Nanobody variants against an alphaproteobacterial MPN domain-containing protein

Target sequence: MRSPALRQVVPNADPREAHVAAMIDHLRRHLIAAQDRDERFHAIFLDRRNAYLGDAGFGTGCGPSLSLRMRELFARALELGTAGIVVAHNHPSGHCRPSQIDIAATRRLQAVGAALDIELLDHLVITREAVFSMRAGGLL

Starting nanobody (VHH) sequence: QLQLVESGGGLVQAGGSMRLSCAASGSSGFFFSGWHRQAPGKQRELVAAIFADDTSYDDSVKGRFTISRDNTKNTVYLQMNSLKVEDTAVYYCARLENFFGDDVYWGQGTQVTVSS

Predicted structure:
Amino acid sequence: MRSPALRQVVPNADPREAHVAAMIDHLRRHLIAAQDRDERFHAIFLDRRNAYLGDAGFGTGCGPSLSLRMRELFARALELGTAGIVVAHNHPSGHCRPSQIDIAATRRLQAVGAALDIELLDHLVITREAVFSMRAGGLL
Amino acid sequence: QLQLVESGGGLVQAGGSMRLSCAASGSSGFFFSGWHRQAPGKQRELVAAIFADDTSYDDSVKGRFTISRDNTKNTVYLQMNSLKVEDTAVYYCARLENFFGDDVYWGQGTQVTVSS
């Protein structure tokens, strides 16, 4: 039986399911390159009504630290007037389970966001075939 | 409150073209937009969807229909080309304004009739 946090690509049967699938496909296009060696980080910025404000990529696997990526992320979030964020990154291994480092980083991101009145709505780990939601997995 | 108004439907001959519009009012933004249709005796089905700069289409309309949006008018369009009799249906726009909410906003529907 599959974990509720682990999701497959969802058919476009109704607007809600179509929406989730479209968001995941959008994120996958930005995170998964032809070369699978790089870890990429992407954020979707939402207003208080969860309306889309924008999205952006931040750093690569051999690039800046979590702290630097957080600075860039929150700078953009504040510029856009962001109230909530959804973040995603890929695992080049193809395993969508978060590491302990990912979990700790997520909690730090949540704490910094909360201090700025920006809610971390979810953190997704995305591979070519699967998605892990930290919120659905109880890690948020 | 978000309200959606479809327009542009009507009668068209097979092989013809038509553009549907879905204008939103009372909303400061939108997250996901889609077009659905319901043919007589059939279930409502997704036709096309748009999120950010990405679009998707049902296989039956790929290459013939194009979804687009104009953020300055808060309007989403469905350009329908090479229309077939089987495209006859009531067309509904749908929007999710709230990323995690259950609220799906539907327009009233606009009839598209394709005559042979």
């Amino acid at each position: 039986m599959r974990s509720p946090a682990l999701r497959q690509v969802v058919p476009n049967a109704d607007p809600r399911e179509a929406h989730v699938a479209a968001m995941i496909d959008h994120l996958r296009r930005h995170l998964i390159a032809a070369q699978d060696r790089d870890e990429r980080f992407h954020a979707i910025f939402l207003d208080r009504r969860n309306a889309y404000l924008g999205d952006a990529g931040f750093g690569t696997g051999c690039g800046p630290s979590l702290s630097l990526r957080m600075r860039e992320l929150f700078a953009r979030a504040l510029e856009l007037g962001t109230a909530g964020i959804v973040v995603a990154h890929n695992h080049p291994s193809g395993h969508c389970r978060p590491s302990q480092i990912d979990i700790a980083a997520t909690r730090r991101l949540q704490a910094v966001g909360a201090a700025l009145d920006i809610e971390l709505l979810d953190h997704l780990v995305i591979t070519r075939e699967a998605v892990f939601s930290m919120r659905a997995g109880g890690l948020l | 409150q978000l309200q959606l108004v479809e327009s542009g439907g009507g009668l068209v001959q097979a092989g013809g073209s038509m553009r549907l519009s879905c204008a939103a009012s009372g909303s400061s933004g939108f997250f996901f937009s889609g077009w659905h249709r319901q043919a007589p005796g059939k279930q409502r089905e997704l036709v096309a969807a748009i999120f950010a700069d990405d679009t998707s289409y049902d296989d039956s309309v790929k290459g013939r229909f194009t979804i687009s949006r104009d953020n300055t008018k808060n309007t989403v369009y469905l350009q329908m080309n090479s229309l077939k009799v089987e495209d006859t249906a009531v067309y509904y726009c749908a929007r999710l304004e709230n990323f995690f909410g259950d609220d799906v906003y539907w327009g009233q529907g606009t009839q598209v009739t394709v005559s042979s």

The site on the target, an MPN domain-containing protein from Alphaproteobacteria, included a helical face made of Pro15, Arg16, Ala18, His19, Ala22, Met23, His26 and Arg29. Strands contributed Ile44, Leu46, Asp55 and Val86, and loops added Ala13, Arg49 through Tyr52, and Leu121. Residues are numbered sequentially along each chain, not by an antibody scheme.

All structures and effects on binding were computed, not measured. Each round applied its changes to the baseline, the best design up to that point.

Round 1 tested F51H/A94V, and the predicted verdict was neutral. In the binder's CDR2, Phe51 had rested against target Met23, His26 and Ile44, whereas histidine met only Ala22. Position 94 in CDR3 touched target Pro15 as either alanine or valine. The nanobody shifted, making and breaking other contacts in ways that may have cancelled out. The starting design remained the baseline.

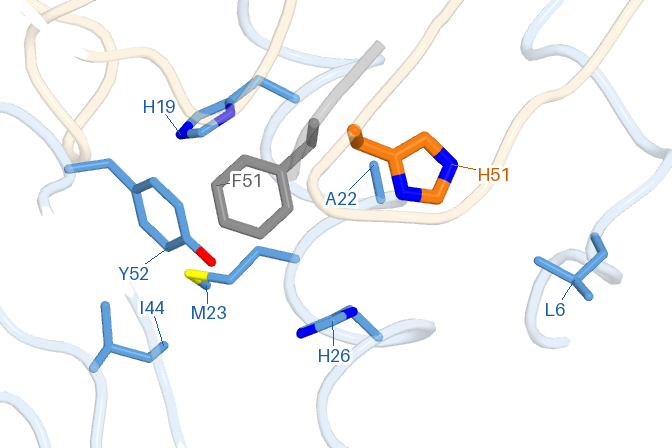
F51H near target Ala22, Met23, His26 and Ile44, with the old side chain in gray, the new one in orange and target residues in blue. Only one of the repeated predictions is pictured each time, with dashes for its possible hydrogen bonds; only those that persist from model to model count as bonds in the text.

In round 2, the predicted affinity of F32P/N98Q came out behind the baseline. Phe32 in CDR1 had covered target Ala18, His19 and Ala22, and Asn98 in CDR3 had touched target Asn50. The variant could not be placed reliably. Proline removes the aromatic ring and constrains the backbone, a plausible cause, though the two changes were not separated.

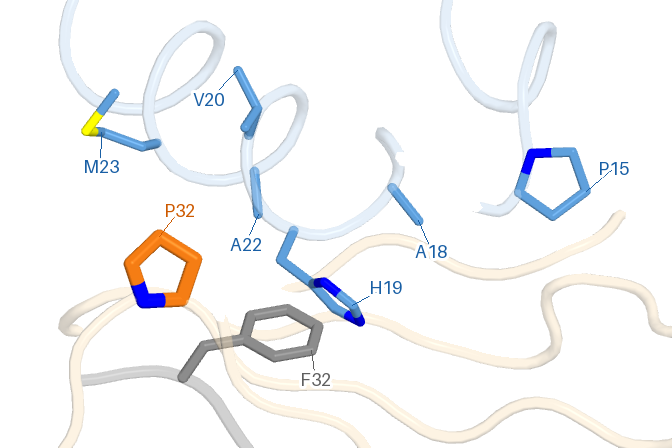
F32P beside target Ala18, His19 and Ala22.

Round 3, F51G/D53K: a worse binder by prediction. Glycine removed the CDR2 ring that had lain on target Met23, His26 and Ile44, while lysine reversed the charge of a binder residue that only grazed His26. No dependable pose emerged, so lost hydrophobic packing was only a possible explanation.

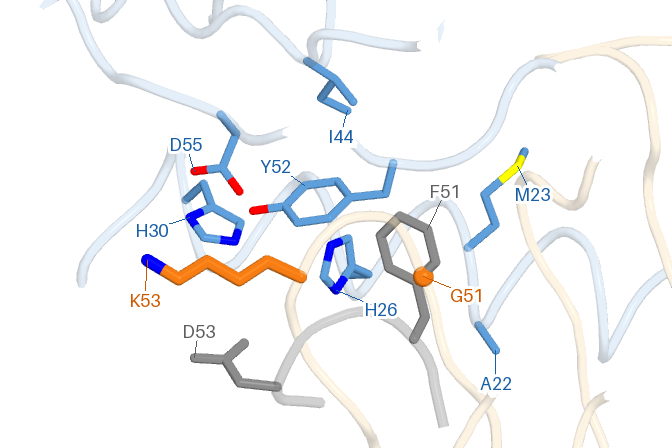
F51G/D53K with target Met23, His26 and Ile44.

Round 4 tested F32N/L96E, and the computed verdict was a loss. Binder Phe32 and CDR3 Leu96 had both leaned on target His19, with the leucine also reaching Arg16. The variant's placement was uncertain. Although glutamate could in principle pair with that arginine, the result suggested that the helix preferred nonpolar surface at one or both positions.

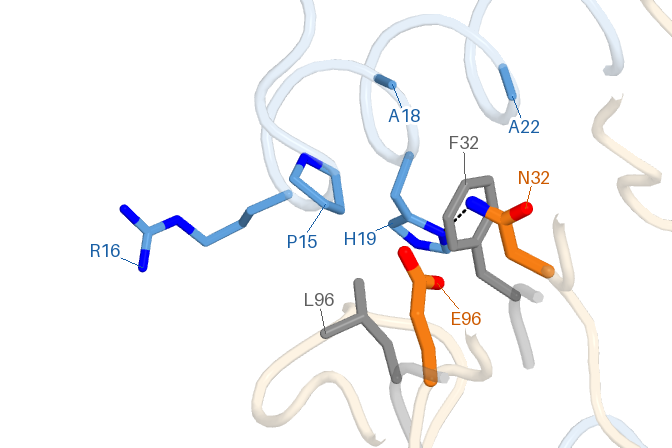
F32N/L96E along target Arg16, Ala18, His19 and Ala22.

In round 5, the modelled affinity of F32Y came out far ahead of the baseline. Tyrosine kept the ring's contacts with target Ala18, His19 and Ala22 and extended to Pro15. Binder Leu96 also reached Pro15, and the backbone of binder Phe99 formed hydrogen bonds to target His19 and the Asn50 backbone. A salt bridge from binder Asp102 to target Arg16 was lost. The added hydroxyl showed no hydrogen bond to the target, so the benefit probably came from longer reach and a better-seated CDR3. F32Y was carried forward.

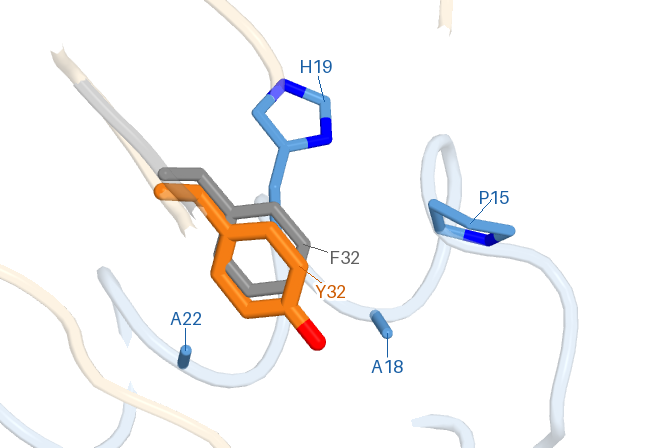
F32Y among target Pro15, Ala18, His19 and Ala22.

Round 6, Y32N/A94V: a far worse predicted binder. Where binder Tyr32 had spanned the helix from Pro15 to Ala22, asparagine engaged only target His19, hydrogen bonding to its backbone. The pose moved, and binder position 94 traded Pro15 for His19. New hydrogen bonds from binder Ser33 and His36 to that histidine apparently could not replace broad aromatic packing.

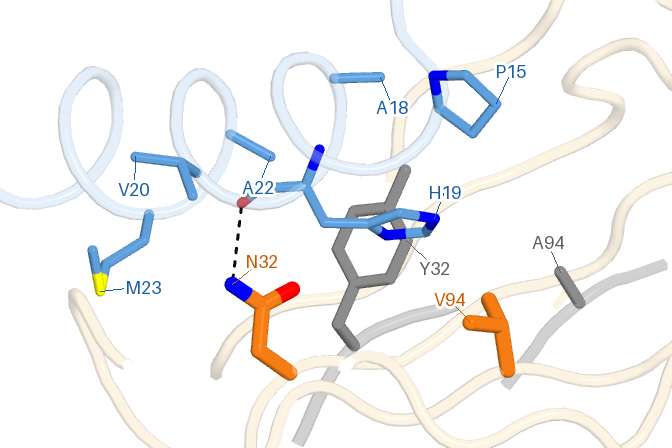
Y32N/A94V with target Pro15, His19 and Ala22.

Round 7 tested A52V alone, and the predicted verdict was a loss. The larger CDR2 side chain kept its contact with target Tyr52 and added His26. However, binder Phe51 left target Ile44 and Tyr52 while gaining His19, and binder Phe30 lost its backbone hydrogen bond to target Tyr52. The extra bulk seemed to unsettle its neighbors, and the baseline stood.

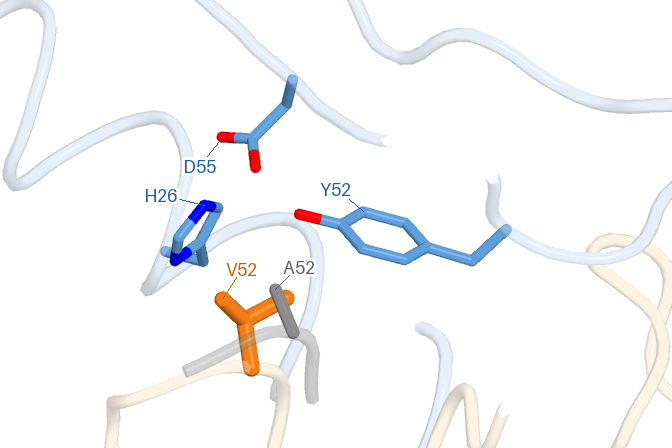
Binder A52V near target His26, Tyr52 and Asp55.

In round 8, the computed affinity of F30K/A52V/N98D came out ahead. In CDR1, Lys30 lay against target Tyr52, where Phe30 had made a backbone hydrogen bond, and binder Phe31 gained target Ile44 and Ala51. Binder Val52 and Phe51 behaved as in round 7, binder Tyr32 lost target Ala22, and Asp98 kept the contact with target Asn50. Since A52V alone had hurt, F30K, N98D or both presumably made the difference, perhaps because lysine's long chain suited the tyrosine ring. All three changes joined the baseline.

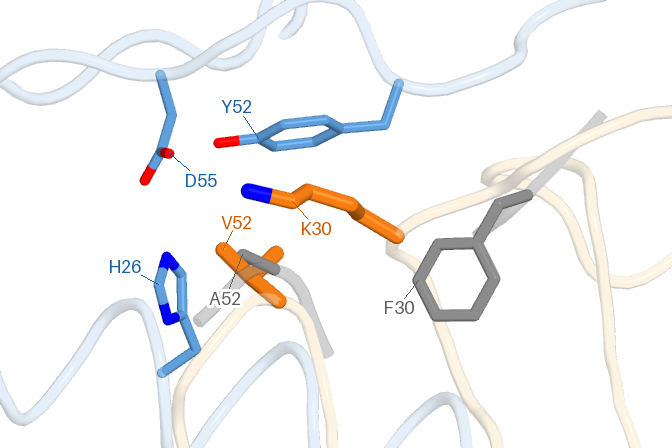
A52V and F30K with target His26, Tyr52 and Asp55.

Round 9, Y32T/D53Q/E97L: a far worse binder in the prediction, with no trustworthy pose. Binder Asp53 had lacked a stable contact, and Glu97 in CDR3 had only brushed the target loop from Asn50 to Tyr52. That left removal of the Tyr32 ring from target Pro15, Ala18 and His19 as the likeliest cause, though it was not isolated.

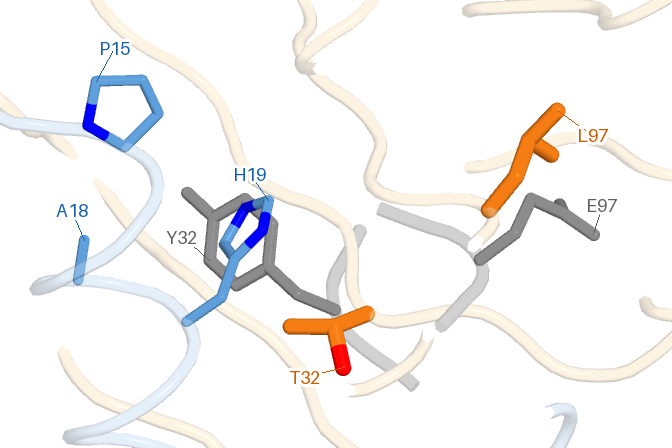
Y32T and E97L with target Pro15, Ala18 and His19.

Round 10 tested D54L/D98L, and the modelled verdict was a large loss. Asp54 in CDR2 had made a hydrogen bond to target His26 and a salt bridge to Arg29. Leucine touched both, along with Asp25, but could form neither bond. Binder Leu98 scarcely reached target Asn50, and binder Phe31 lost Ile44, Leu46 and Ala51. A new salt bridge from binder Asp53 to Arg29 did not rescue the design, suggesting that at least one of the replaced aspartates mattered.

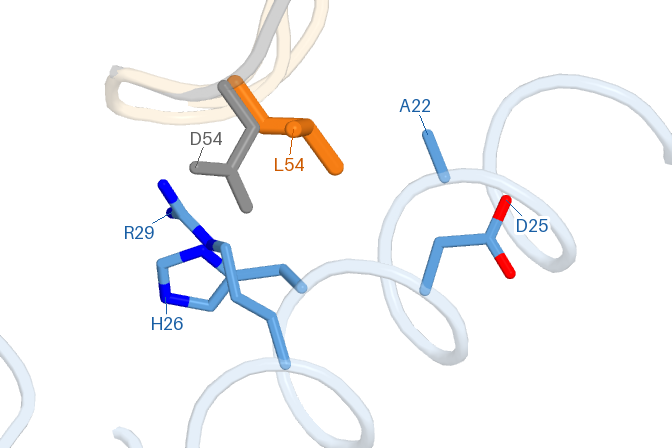
D54L facing target Asp25, His26 and Arg29.

In round 11, the predicted affinity of D58S/L96V came out ahead of the baseline. The shorter Val96 kept target Pro15 and His19 but let go of Arg16. The backbone of binder Asp98 gained a hydrogen bond to His19, while that of Asp102 lost one to Arg16. Valine may have let CDR3 settle more closely around the histidine. Position 58 in CDR2 had no lasting target contact either way, although an indirect contribution remained possible. Both changes were kept.

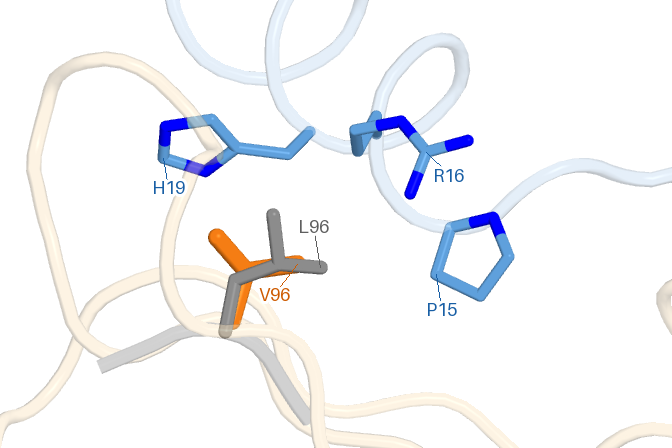
L96V beside target Pro15, Arg16 and His19.

Round 12, T55S: essentially no change in predicted binding. Neither threonine nor serine at this CDR2 position held a contact with the target, so the missing methyl group probably mattered little. The baseline kept Thr55.

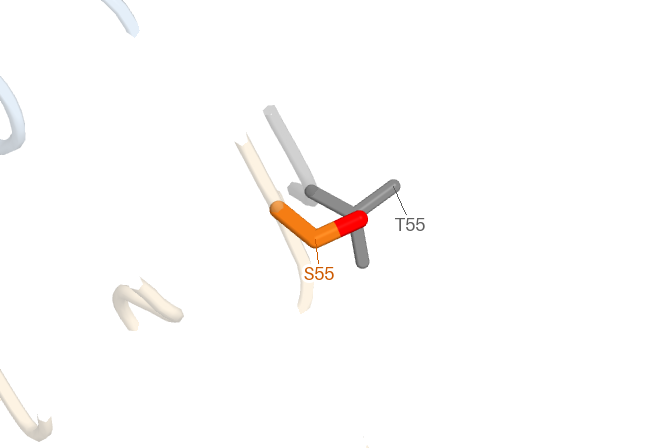
T55S, with no target residue near enough to be drawn.

Round 13 tested F51Y/V104Q, and the computed verdict was a loss. Binder Tyr51 touched target His19, Ala22, Met23 and His26 just as phenylalanine had, and Gln104 in CDR3 stayed on Pro15. Binder Tyr32 lost Pro15, while binder Arg44 reached target Ala13 and Asp102 paired with target Arg16. The contacts gave no clear explanation, though both changes put polar groups near nonpolar surface.

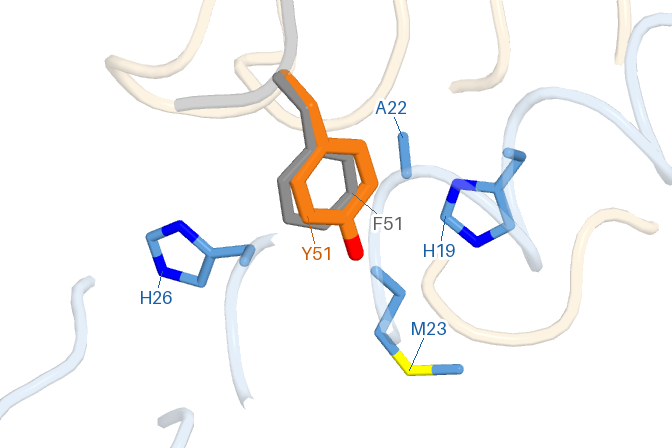
F51Y against target His19, Ala22, Met23 and His26.

In round 14, the expected affinity of K30S/Y32F/V52G fell far behind the baseline. Each change shortened a binder side chain. Ser30 hardly met target Tyr52, Gly52 gave up target His26 and Tyr52, and Phe32 touched Ala22 instead of Pro15. The result agreed with the preference for tyrosine in round 5, but thinner packing around target Tyr52 may have added to the cost.

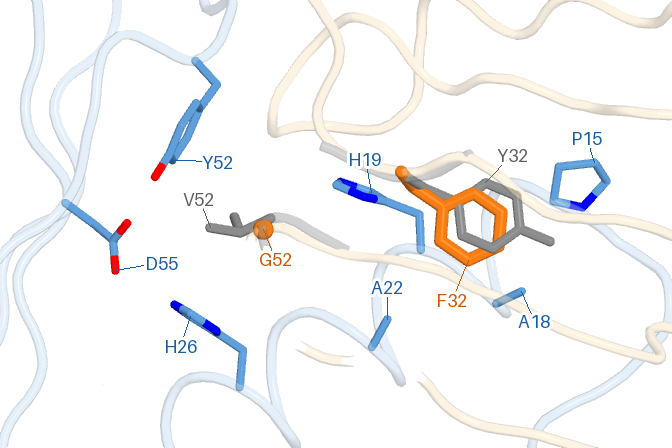
Y32F and V52G with target Pro15, His19, His26 and Tyr52.

Round 15, Y32I/F99N/F100H: a far worse predicted binder. In CDR3, Phe99 had sat against target Met23, Ile44, Leu46 and Val86, and Phe100 against Asn50 and Leu121. Both became more polar, while isoleucine replaced the binder ring lying along the helix. The complex could not be modelled with confidence. Lost aromatic packing was a reasonable explanation, but no single change could be blamed.

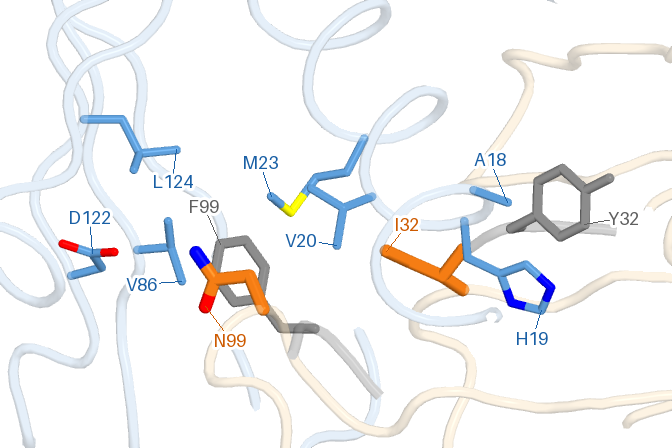
F99N and Y32I with target Ala18, His19, Met23 and Val86.

Round 16 tested K30D/F51M, and the predicted verdict was a loss. The short Asp30 only skimmed target Tyr52, on which lysine had rested. Met51 kept target His19, Ala22 and Met23 but missed His26, suggesting that a flexible hydrophobic chain covered the helix less fully than a ring. Either change could have been responsible.

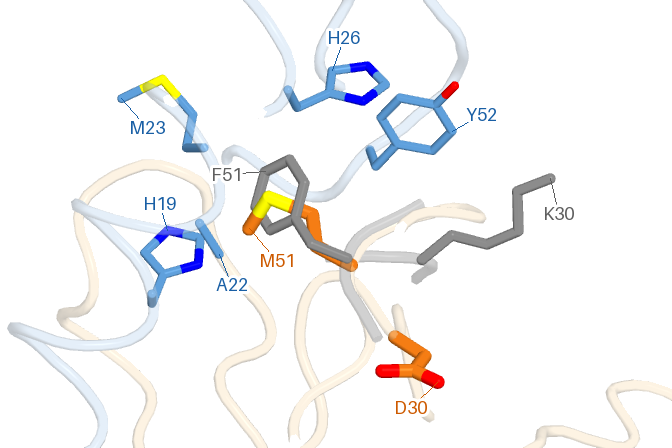
F51M and K30D near target Met23, His26 and Tyr52.

In round 17, the modelled affinity of F99S/G101S came out far behind. Binder Ser99 lost the hydrophobic contacts with target Met23, Ile44, Leu46 and Val86, as well as the backbone hydrogen bonds to His19 and Asn50. Its neighbors loosened too, with Asp98 losing its bond to His19 and Phe100 leaving Asn50. Binder Gly101 had only grazed target Arg16 and His19, and serine there held no contact. Removal of the Phe99 ring was the likelier cause, although glycine may have helped shape the loop.

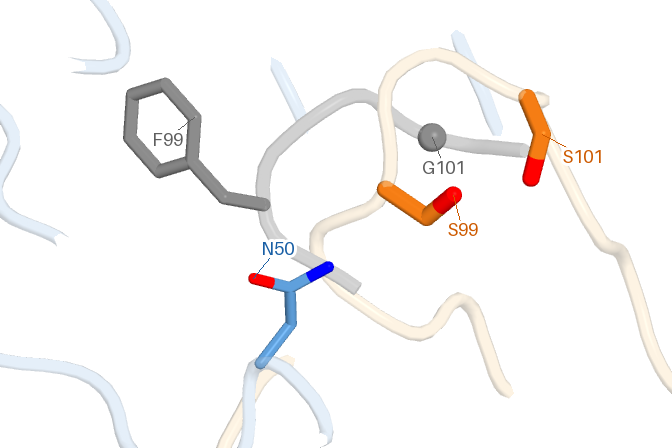
F99S/G101S near target Asn50, with the old binder superimposed on the new pose.

The best design was the one from round 11, carrying F30K/F32Y/A52V/D58S/L96V/N98D, and it was predicted to bind far better than the start.

Its sequence: QLQLVESGGGLVQAGGSMRLSCAASGSSGKFYSGWHRQAPGKQRELVAAIFVDDTSYSDSVKGRFTISRDNTKNTVYLQMNSLKVEDTAVYYCARVEDFFGDDVYWGQGTQVTVSS

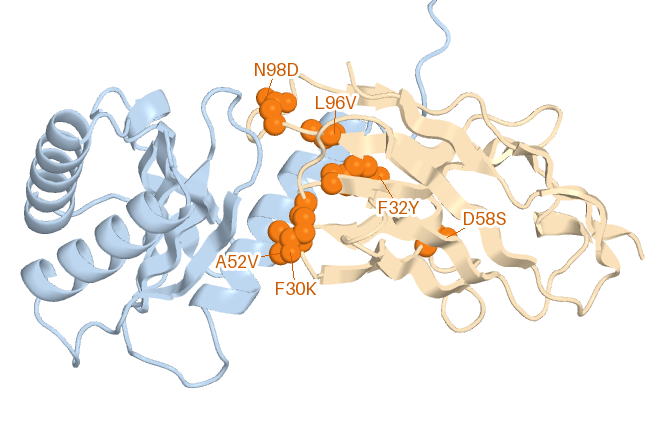
The whole final complex, with the target in pale blue, the binder in pale orange and side chains that differ from the start as orange spheres.

Overall, the predictions favored aromatic binder side chains on the target's helix and the adjoining hydrophobic strands. The clearest preference was for tyrosine at position 32, reaching from target His19 to Pro15. Evidence from combined changes supported Phe99 against target Met23, Ile44, Leu46 and Val86, and Phe51 along the helix. Binder Phe31 and Phe100 extended this surface, though neither was tested alone.

Around that core, the predictions favored a binder with Asp54 facing target His26 and Arg29, Asp98 beside Asn50, and compact nonpolar residues at 96 and 104 over Pro15. Binder Lys30 and Val52 both met target Tyr52, but the valine was favored only alongside F30K/N98D. The changes to avoid were those that shrank or removed the core rings, replaced the interface aspartates with leucines, or traded broad packing for small polar side chains.